A nanobody against a bacterial carbonic anhydrase

The target is a bacterial carbonic anhydrase, an enzyme of the kind that interconverts carbon dioxide and bicarbonate.

Target sequence: MSEHQCDALVVCCIDFRFQKYIRDWTDKNLTGKNYDLIGFAGSTKDLDMVLKQIEISVKLHEIKQIVLIHHEDCGAYGVESMPERHAQDLKKAKQEINTKYPEVRVYLYYLHLDGRFEQII

Starting nanobody: EVQLLESGGGLVQPGGSLRLSCAASGFTVDDIASSWVRQAPGKGPEWVSGIDINTGSTYYADSVKGRFTISRDNSKNTLYLQMNSLRAEDTAVYYCAKLVRERGRPFTKYYRGQGTLVTVSS

This is the structural model for those sequences.
């Protein structure tokens, strides 16, 4: 078994307001699991750049699942930071990831300013 | 408080056109963005188009580019969606939405109306 294996990758925005909520969420929902973390402004908004980093995590650490997190009031989205726009981009990212890595499970969340994680289906 | 009222929906044939309107009232805040969102039967909401209130820049989902035009009339506080070359897959309830900054608040608020039905069918 490679020492460079972990179960999950978490992708989120750099926004400082949400990092504790994300840490608390991973402590509860990824209990007992190792995970990689990507912080990128707008999360999956610049999908091409994020996909390059995801590839590294998949190939180097053989991750089995990816958690994509967007958040309310995202500065990288600016005036386009609406719940439906975030959900649309999350679904597009899942679709492109599953095209490349069909065995990797992808979970989507919209994180509200009050810390509530809304799962996007 | 804030109210958004959509109108202009109806039954139209494929290839036809409709113009949706959204009247906004109850605002004492700075608008940041206005948008149209739609929800087809049995599907989740889809963002369609948006406009930056300050710059006038417009944005469109790929599915509607070249066919739909978002605009607004500042004097009447009204948002429009001109829909041309309509297709069956455009059938949905269309909602207008606004992103606003309320006075004295450090964050933006999102408002969405009750919607107007557009049916594209022969």
């Amino acid at each position: 078994m490679s020492e460079h294996q972990c179960d999950a990758l978490v992708v989120c925005c750099i926004d400082f307001r949400f990092q504790k909520y994300i840490r608390d969420w991973t402590d509860k929902n990824l209990t007992g699991k190792n995970y990689d973390l990507i912080g990128f402004a707008g999360s999956t908004k610049d999908l091409d750049m994020v996909l390059k980093q995801i590839e590294i995590s998949v190939k180097l650490h053989e991750i089995k699942q990816i958690v994509l997190i967007h958040h309310e009031d995202c500065g990288a989205y600016g005036v386009e930071s609406m719940p439906e726009r975030h959900a649309q981009d999350l679904k597009k990212a899942k679709q492109e990831i599953n095209t490349k890595y069909p065995e990797v499970r992808v979970y989507l969340y919209y994180l509200h300013l009050d810390g509530r994680f809304e799962q996007i289906i | 408080e804030v109210q958004l009222l959509e109108s202009g929906g109806g039954l139209v044939q494929p290839g036809g056109s409709l113009r949706l309107s959204c009247a906004a009232s109850g605002f004492t805040v700075d608008d940041i963005a206005s948008s149209w969102v739609r929800q087809a039967p049995g599907k989740g909401p889809e963002w369609v188009s948006g406009i930056d209130i300050n710059t006038g820049s417009t944005y469109y989902a790929d599915s509607v580019k070249g066919r739909f035009t978002i605009s607004r009339d500042n004097s009447k506080n009204t948002l429009y969606l001109q829909m041309n070359s309509l297709r069956a897959e455009d059938t949905a309830v269309y909602y207008c939405a606004k992103l606003v900054r309320e006075r004295g608040r450090p964050f933006t608020k999102y408002y969405r109306g009750q919607g107007t039905l557009v049916t594209v069918s022969s």

The site comprises a target loop from V79 to M82, the helix that follows it, and the loop residues D73 and L113. Numbering runs sequentially along each chain and follows no antibody scheme. All structures and outcomes here are computed predictions, not laboratory measurements. Each mutant is made from the best design so far, called the parent, and compared with it.

The first mutant carries S34->R and S35->K in CDR1. In the parent, S35 rests against target M82 and S34 grazes it. The pair is predicted to disfavor complex formation. No reliable pose emerges, but two long, charged side chains plausibly fit poorly near a nonpolar methionine.

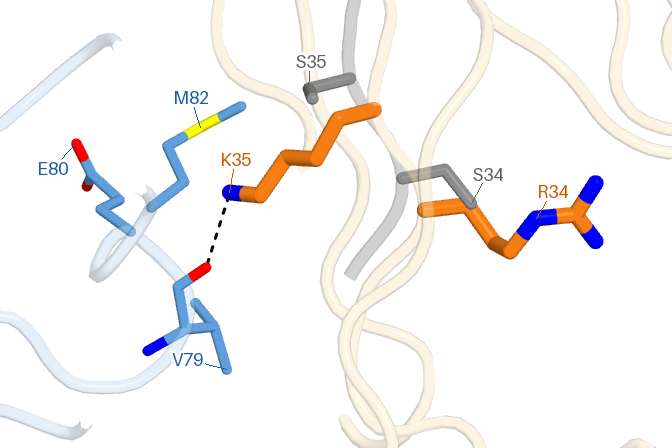
Binder S34->R and S35->K near target V79, E80 and M82, with old side chains gray, new ones orange and target residues blue. Dashes in these pictures mark polar contacts in a single prediction; a bond that most other predictions lack is treated as absent in the text.

D52->G in CDR2 and L99->V in CDR3 shorten two side chains that lie against target V79. The mutant likely ties on predicted binding, and the parent stays. G52 keeps only a faint contact, while V99 meets target M82. Binder R101 gains a salt bridge to target D73 as binder R112 loses one to target E84, so the changes may cancel.

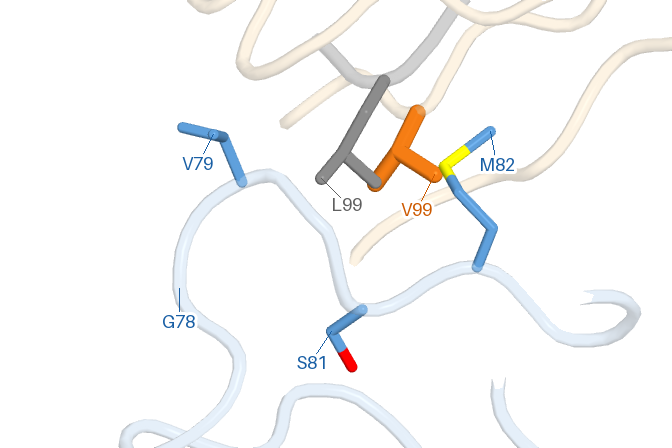
Binder L99->V near target V79, S81 and M82.

S35->M and Y110->R replace two neighbors of target M82. Y110, in CDR3, also touches target P83 and E84 and hydrogen-bonds to the latter. The expectation is much weaker binding. The complex cannot be modelled with confidence, and neither mutation can be singled out as the cause.

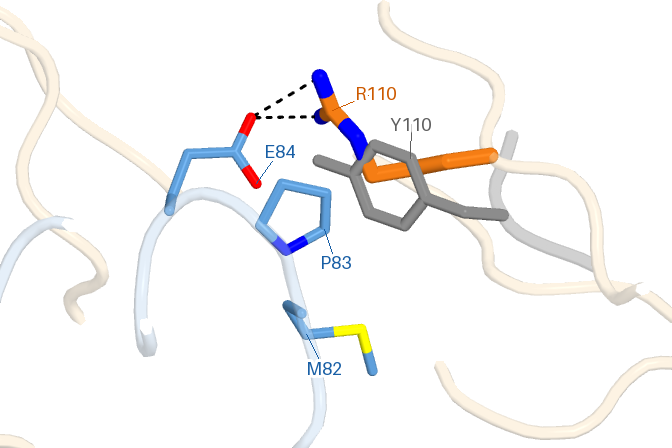
Binder Y110->R near target M82, P83 and E84.

L99->V returns with Y110->F, trimming the leucine on target V79 and removing the hydroxyl from the tyrosine bonded to target E84. The computed outcome is a loss of binding. Without a dependable pose, the loss of that hydrogen bond is only a possible explanation.

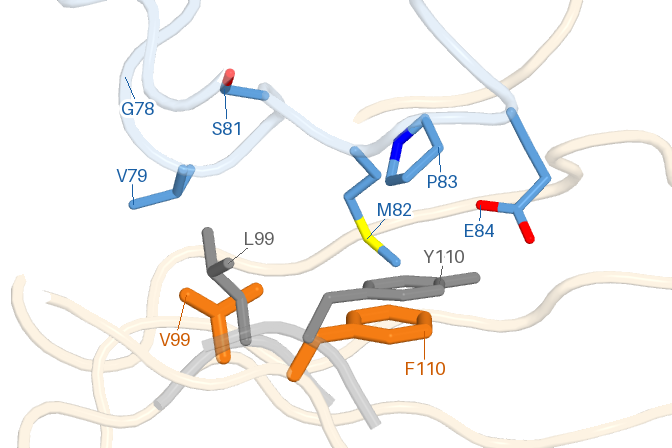
Binder Y110->F and L99->V near target V79, M82, P83 and E84.

A33->G removes a CDR1 methyl group that sits against target V79. Predicted affinity rises, and this mutant becomes the parent. G33 only brushes target V79 and M82. The extra room or backbone freedom may let the surrounding residues settle better on the target loop.

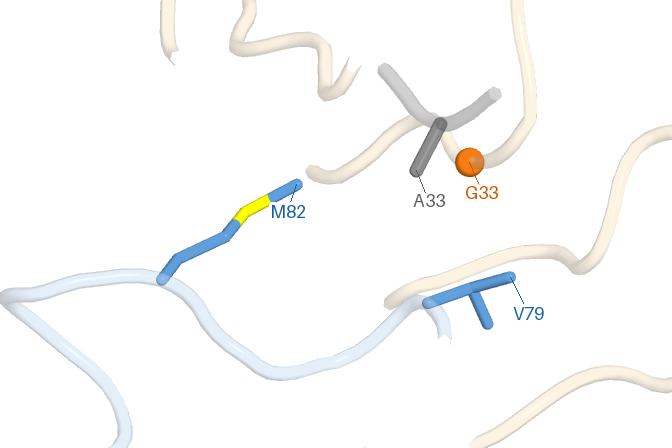
Binder A33->G near target V79 and M82.

G33->Q puts a side chain back beside target V79, while T108->H replaces a CDR3 threonine hydrogen-bonded to target D73. Relative to the parent, the pair is predicted to disfavor complex formation. Q33 presses on V79, and H108 finds no lasting partner. In the binder framework, W47 gains contact with target M82 and P45 leaves target E84. Crowding at 33 or the lost hydrogen bond could be responsible.

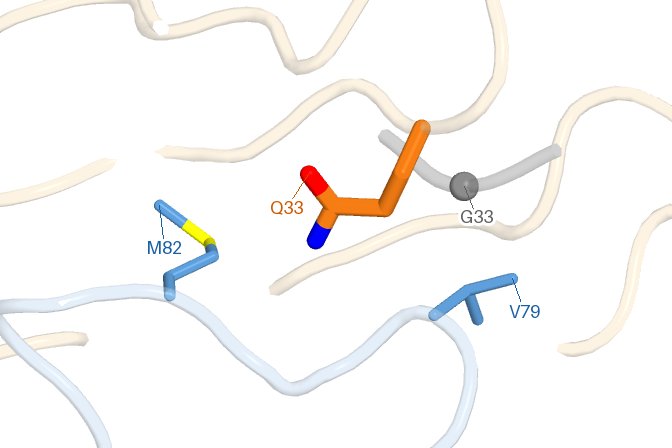
Binder G33->Q near target V79 and M82.

Y110->D exchanges the ring that contacts target M82 and P83, and hydrogen-bonds to target E84, for a short acid. Against the parent it likely wins on predicted binding, and it is carried forward. D110 still touches M82, which binder W47 now reaches as binder S35 withdraws. An acid near E84 is not an obvious improvement, so the benefit may come from removing bulk and letting the methionine meet the tryptophan.

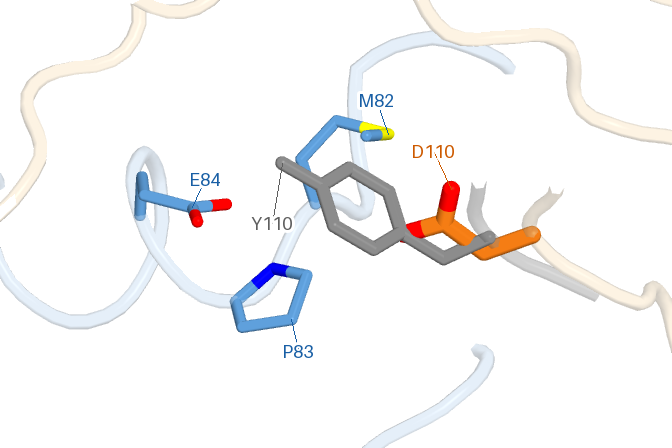
Binder Y110->D near target M82, P83 and E84.

S35->N alters a serine now only skimming target M82, and Y59->R replaces a CDR2 ring lying across target V79 and E80. Binding is expected to weaken greatly. No trustworthy pose is found to explain this, although every mutant that enlarges S35 has had the same difficulty.

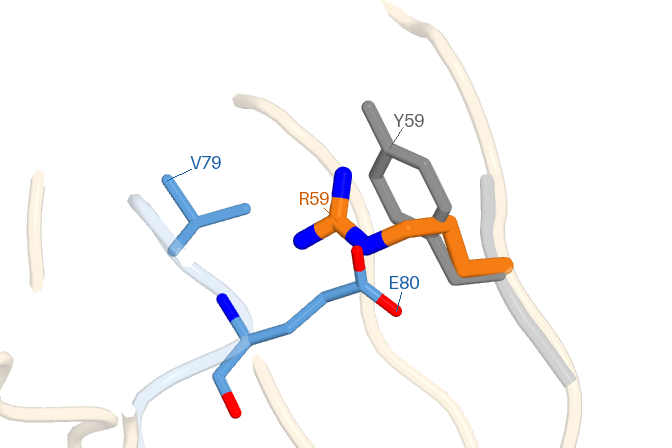
Binder Y59->R, laid onto the parent's pose, near target V79 and E80.

F107->G and T108->N change adjacent CDR3 residues, the first resting on target L113 and the second hydrogen-bonded to target D73. The computed outcome is a gain in binding, and both mutations are kept. The new residues make only glancing contacts, but binder D62 in the framework gains a salt bridge to target K92. A less bulky CDR3 may let the whole domain seat differently, though the two mutations' shares cannot be separated.

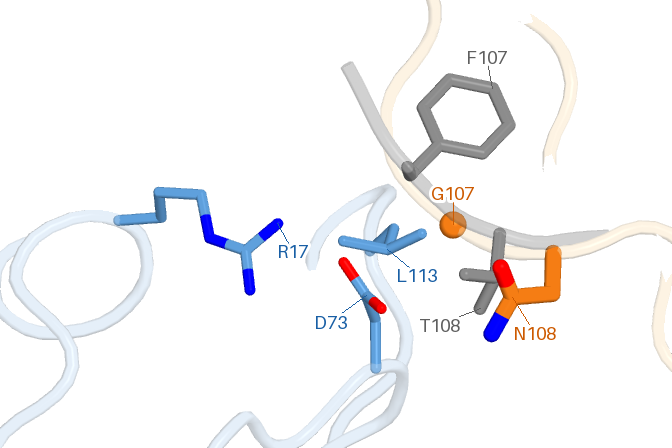
Binder F107->G and T108->N near target R17, D73 and L113.

Y59->H substitutes a smaller, more polar ring for the one spanning target V79 and E80. Predicted affinity falls. H59 touches E80 and hydrogen-bonds to it but gives up V79, and binder W47 loses target M82. The new bond apparently does not repay the lost nonpolar contact.

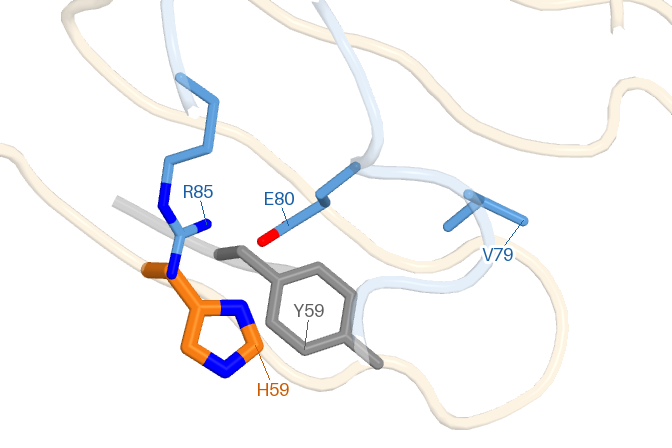
Binder Y59->H near target V79, E80 and R85.

G107->R places a long cation where glycine lightly touches target D73 and L113. In the model, it seems to disfavor complex formation. The arginine lies against L113 without forming a salt bridge to D73, so it may add bulk with no electrostatic return.

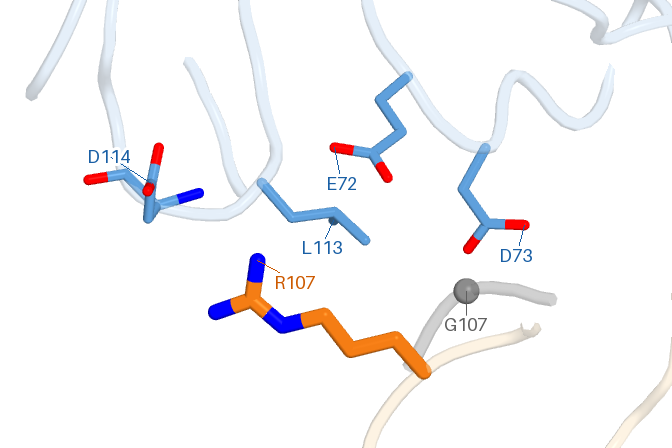
Binder G107->R near target E72, D73, L113 and D114.

G107->N puts a small, neutral amide at the same spot, just within reach of target D73 and L113. Against the parent it loses heavily on predicted binding. N107 also contacts L113, a poor partner for a polar group. Since asparagine fares worse than arginine, size alone is no explanation, and the loop may also depend on glycine's flexibility.

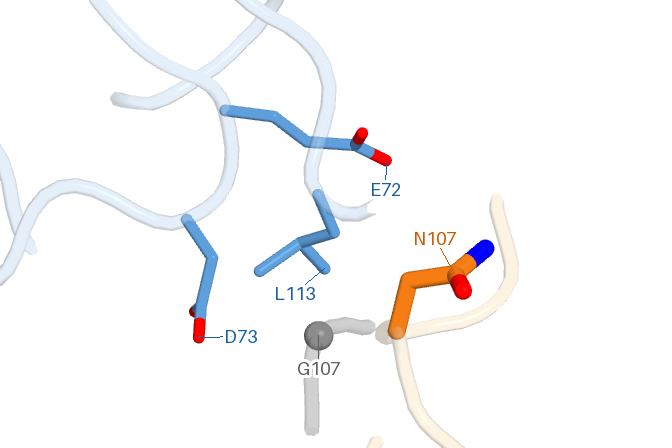
Binder G107->N near target E72, D73 and L113.

G33->V and L99->F enlarge a glycine that grazes target V79 and a leucine that contacts both V79 and target M82. Much weaker binding is expected. V33 bears on V79, F99 shifts to target M82 and P83, and binder S35 regains M82. The added nonpolar contact brings no net benefit, perhaps because it overfills the space around the target loop.

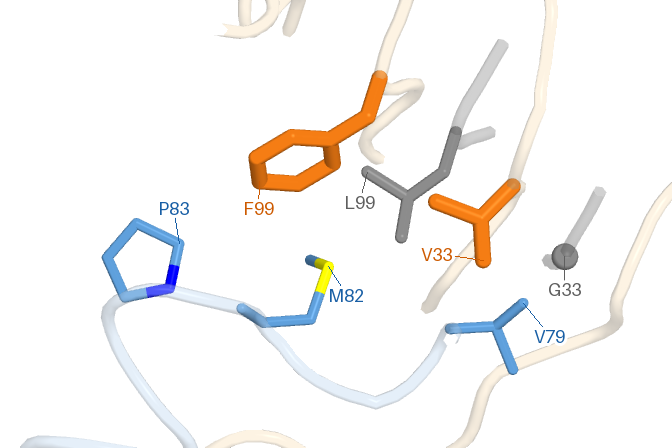
Binder L99->F and G33->V near target V79, M82 and P83.

Y59->I and D110->L put aliphatic side chains in place of the ring on target V79 and E80 and the acid at the edge of target M82. The modelled outcome is a loss of binding. Binder L110 and S35 now rest on M82, while I59 keeps only E80. As with histidine at 59, losing V79 may matter, though renewed bulk at 110 could contribute.

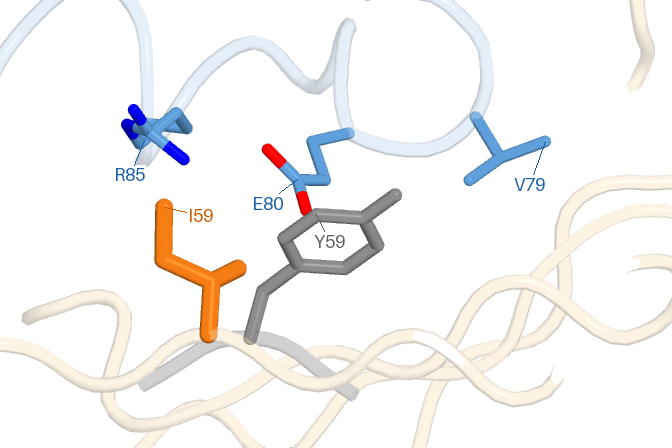
Binder Y59->I near target V79, E80 and R85.

S34->M in CDR1 and K109->R in CDR3 change residues that have no persistent contact with the target. Predicted affinity rises, and the mutant becomes the parent. Neither new residue makes a steady contact, so the interface does not explain the gain. Better internal support for the binder's loops is one possibility.

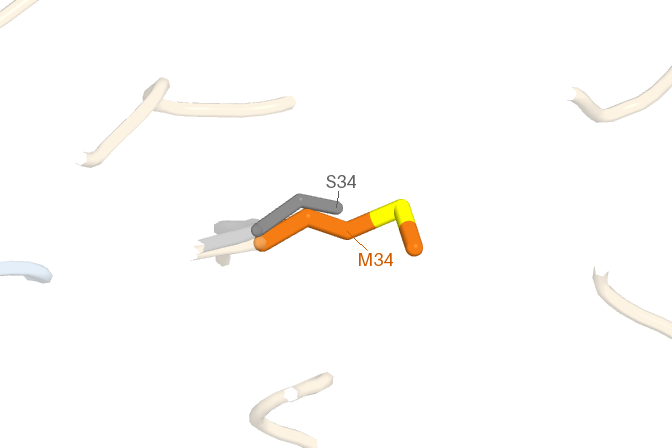
Binder S34->M, with no target residue close enough to be drawn.

G33->A and G107->P replace two glycines, one just touching target V79 and the other target D73 and L113. Relative to the parent, the pair is predicted to disfavor complex formation. A33 still only grazes V79, and P107 meets L113. Binder I32 gains contact with V79 as binder L99 loses it. Both mutations restrict the backbone, which may disturb the fit of the loops.

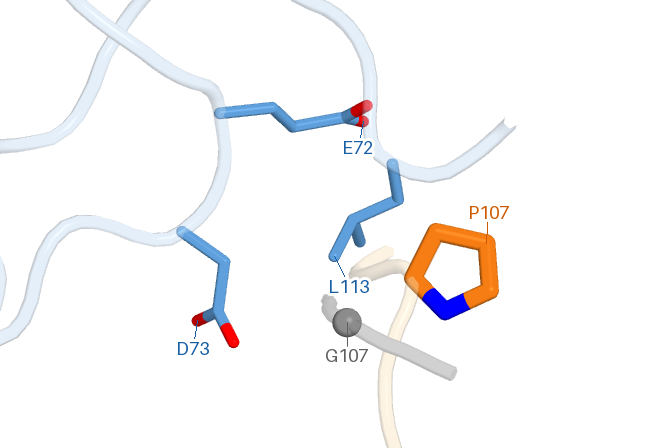
Binder G107->P near target E72, D73 and L113.

The best design overall carries A33->G, S34->M, F107->G, T108->N, K109->R and Y110->D. Its predicted binding is far better than that of the starting nanobody, and its interface is modelled with confidence.

Final nanobody: EVQLLESGGGLVQPGGSLRLSCAASGFTVDDIGMSWVRQAPGKGPEWVSGIDINTGSTYYADSVKGRFTISRDNSKNTLYLQMNSLRAEDTAVYYCAKLVRERGRPGNRDYRGQGTLVTVSS

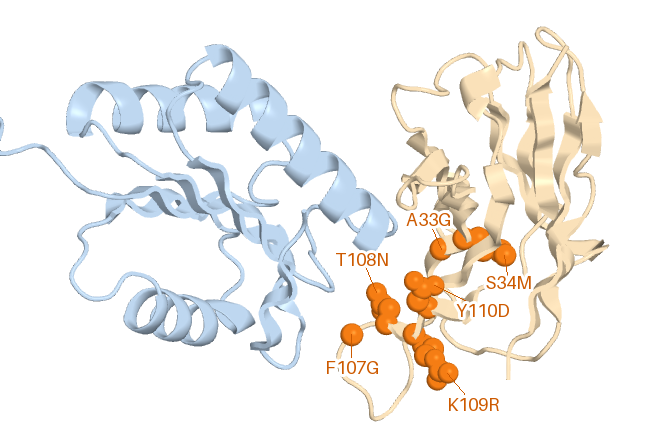
The whole final complex, with the target pale blue, the binder pale orange and the side chains that differ from the start as orange spheres.

The predictions favor a binder that covers target V79 and M82 with well-fitted nonpolar groups. Binder L99 touches both, Y59 spans target V79 and E80, and D52 adds contact with V79. The framework carries much of the rest: W47 lies against target M82, E84 and R85 and makes a backbone hydrogen bond to target Q88, while binder V37 and P45 meet E84. Complementary charges complete the interface, pairing binder D62, R101 and R112 with target K92, D73 and E84, respectively.

Around these contacts, the predictions favor small residues: glycine at binder positions 33 and 107, and aspartate over tyrosine at 110. They favor keeping tyrosine at 59 and, on the evidence of double mutants alone, serine at 35 and nothing larger than leucine at 99. They disfavor crowding the target's V79 to M82 loop or reaching for target L113 from position 107, even where doing so adds contacts.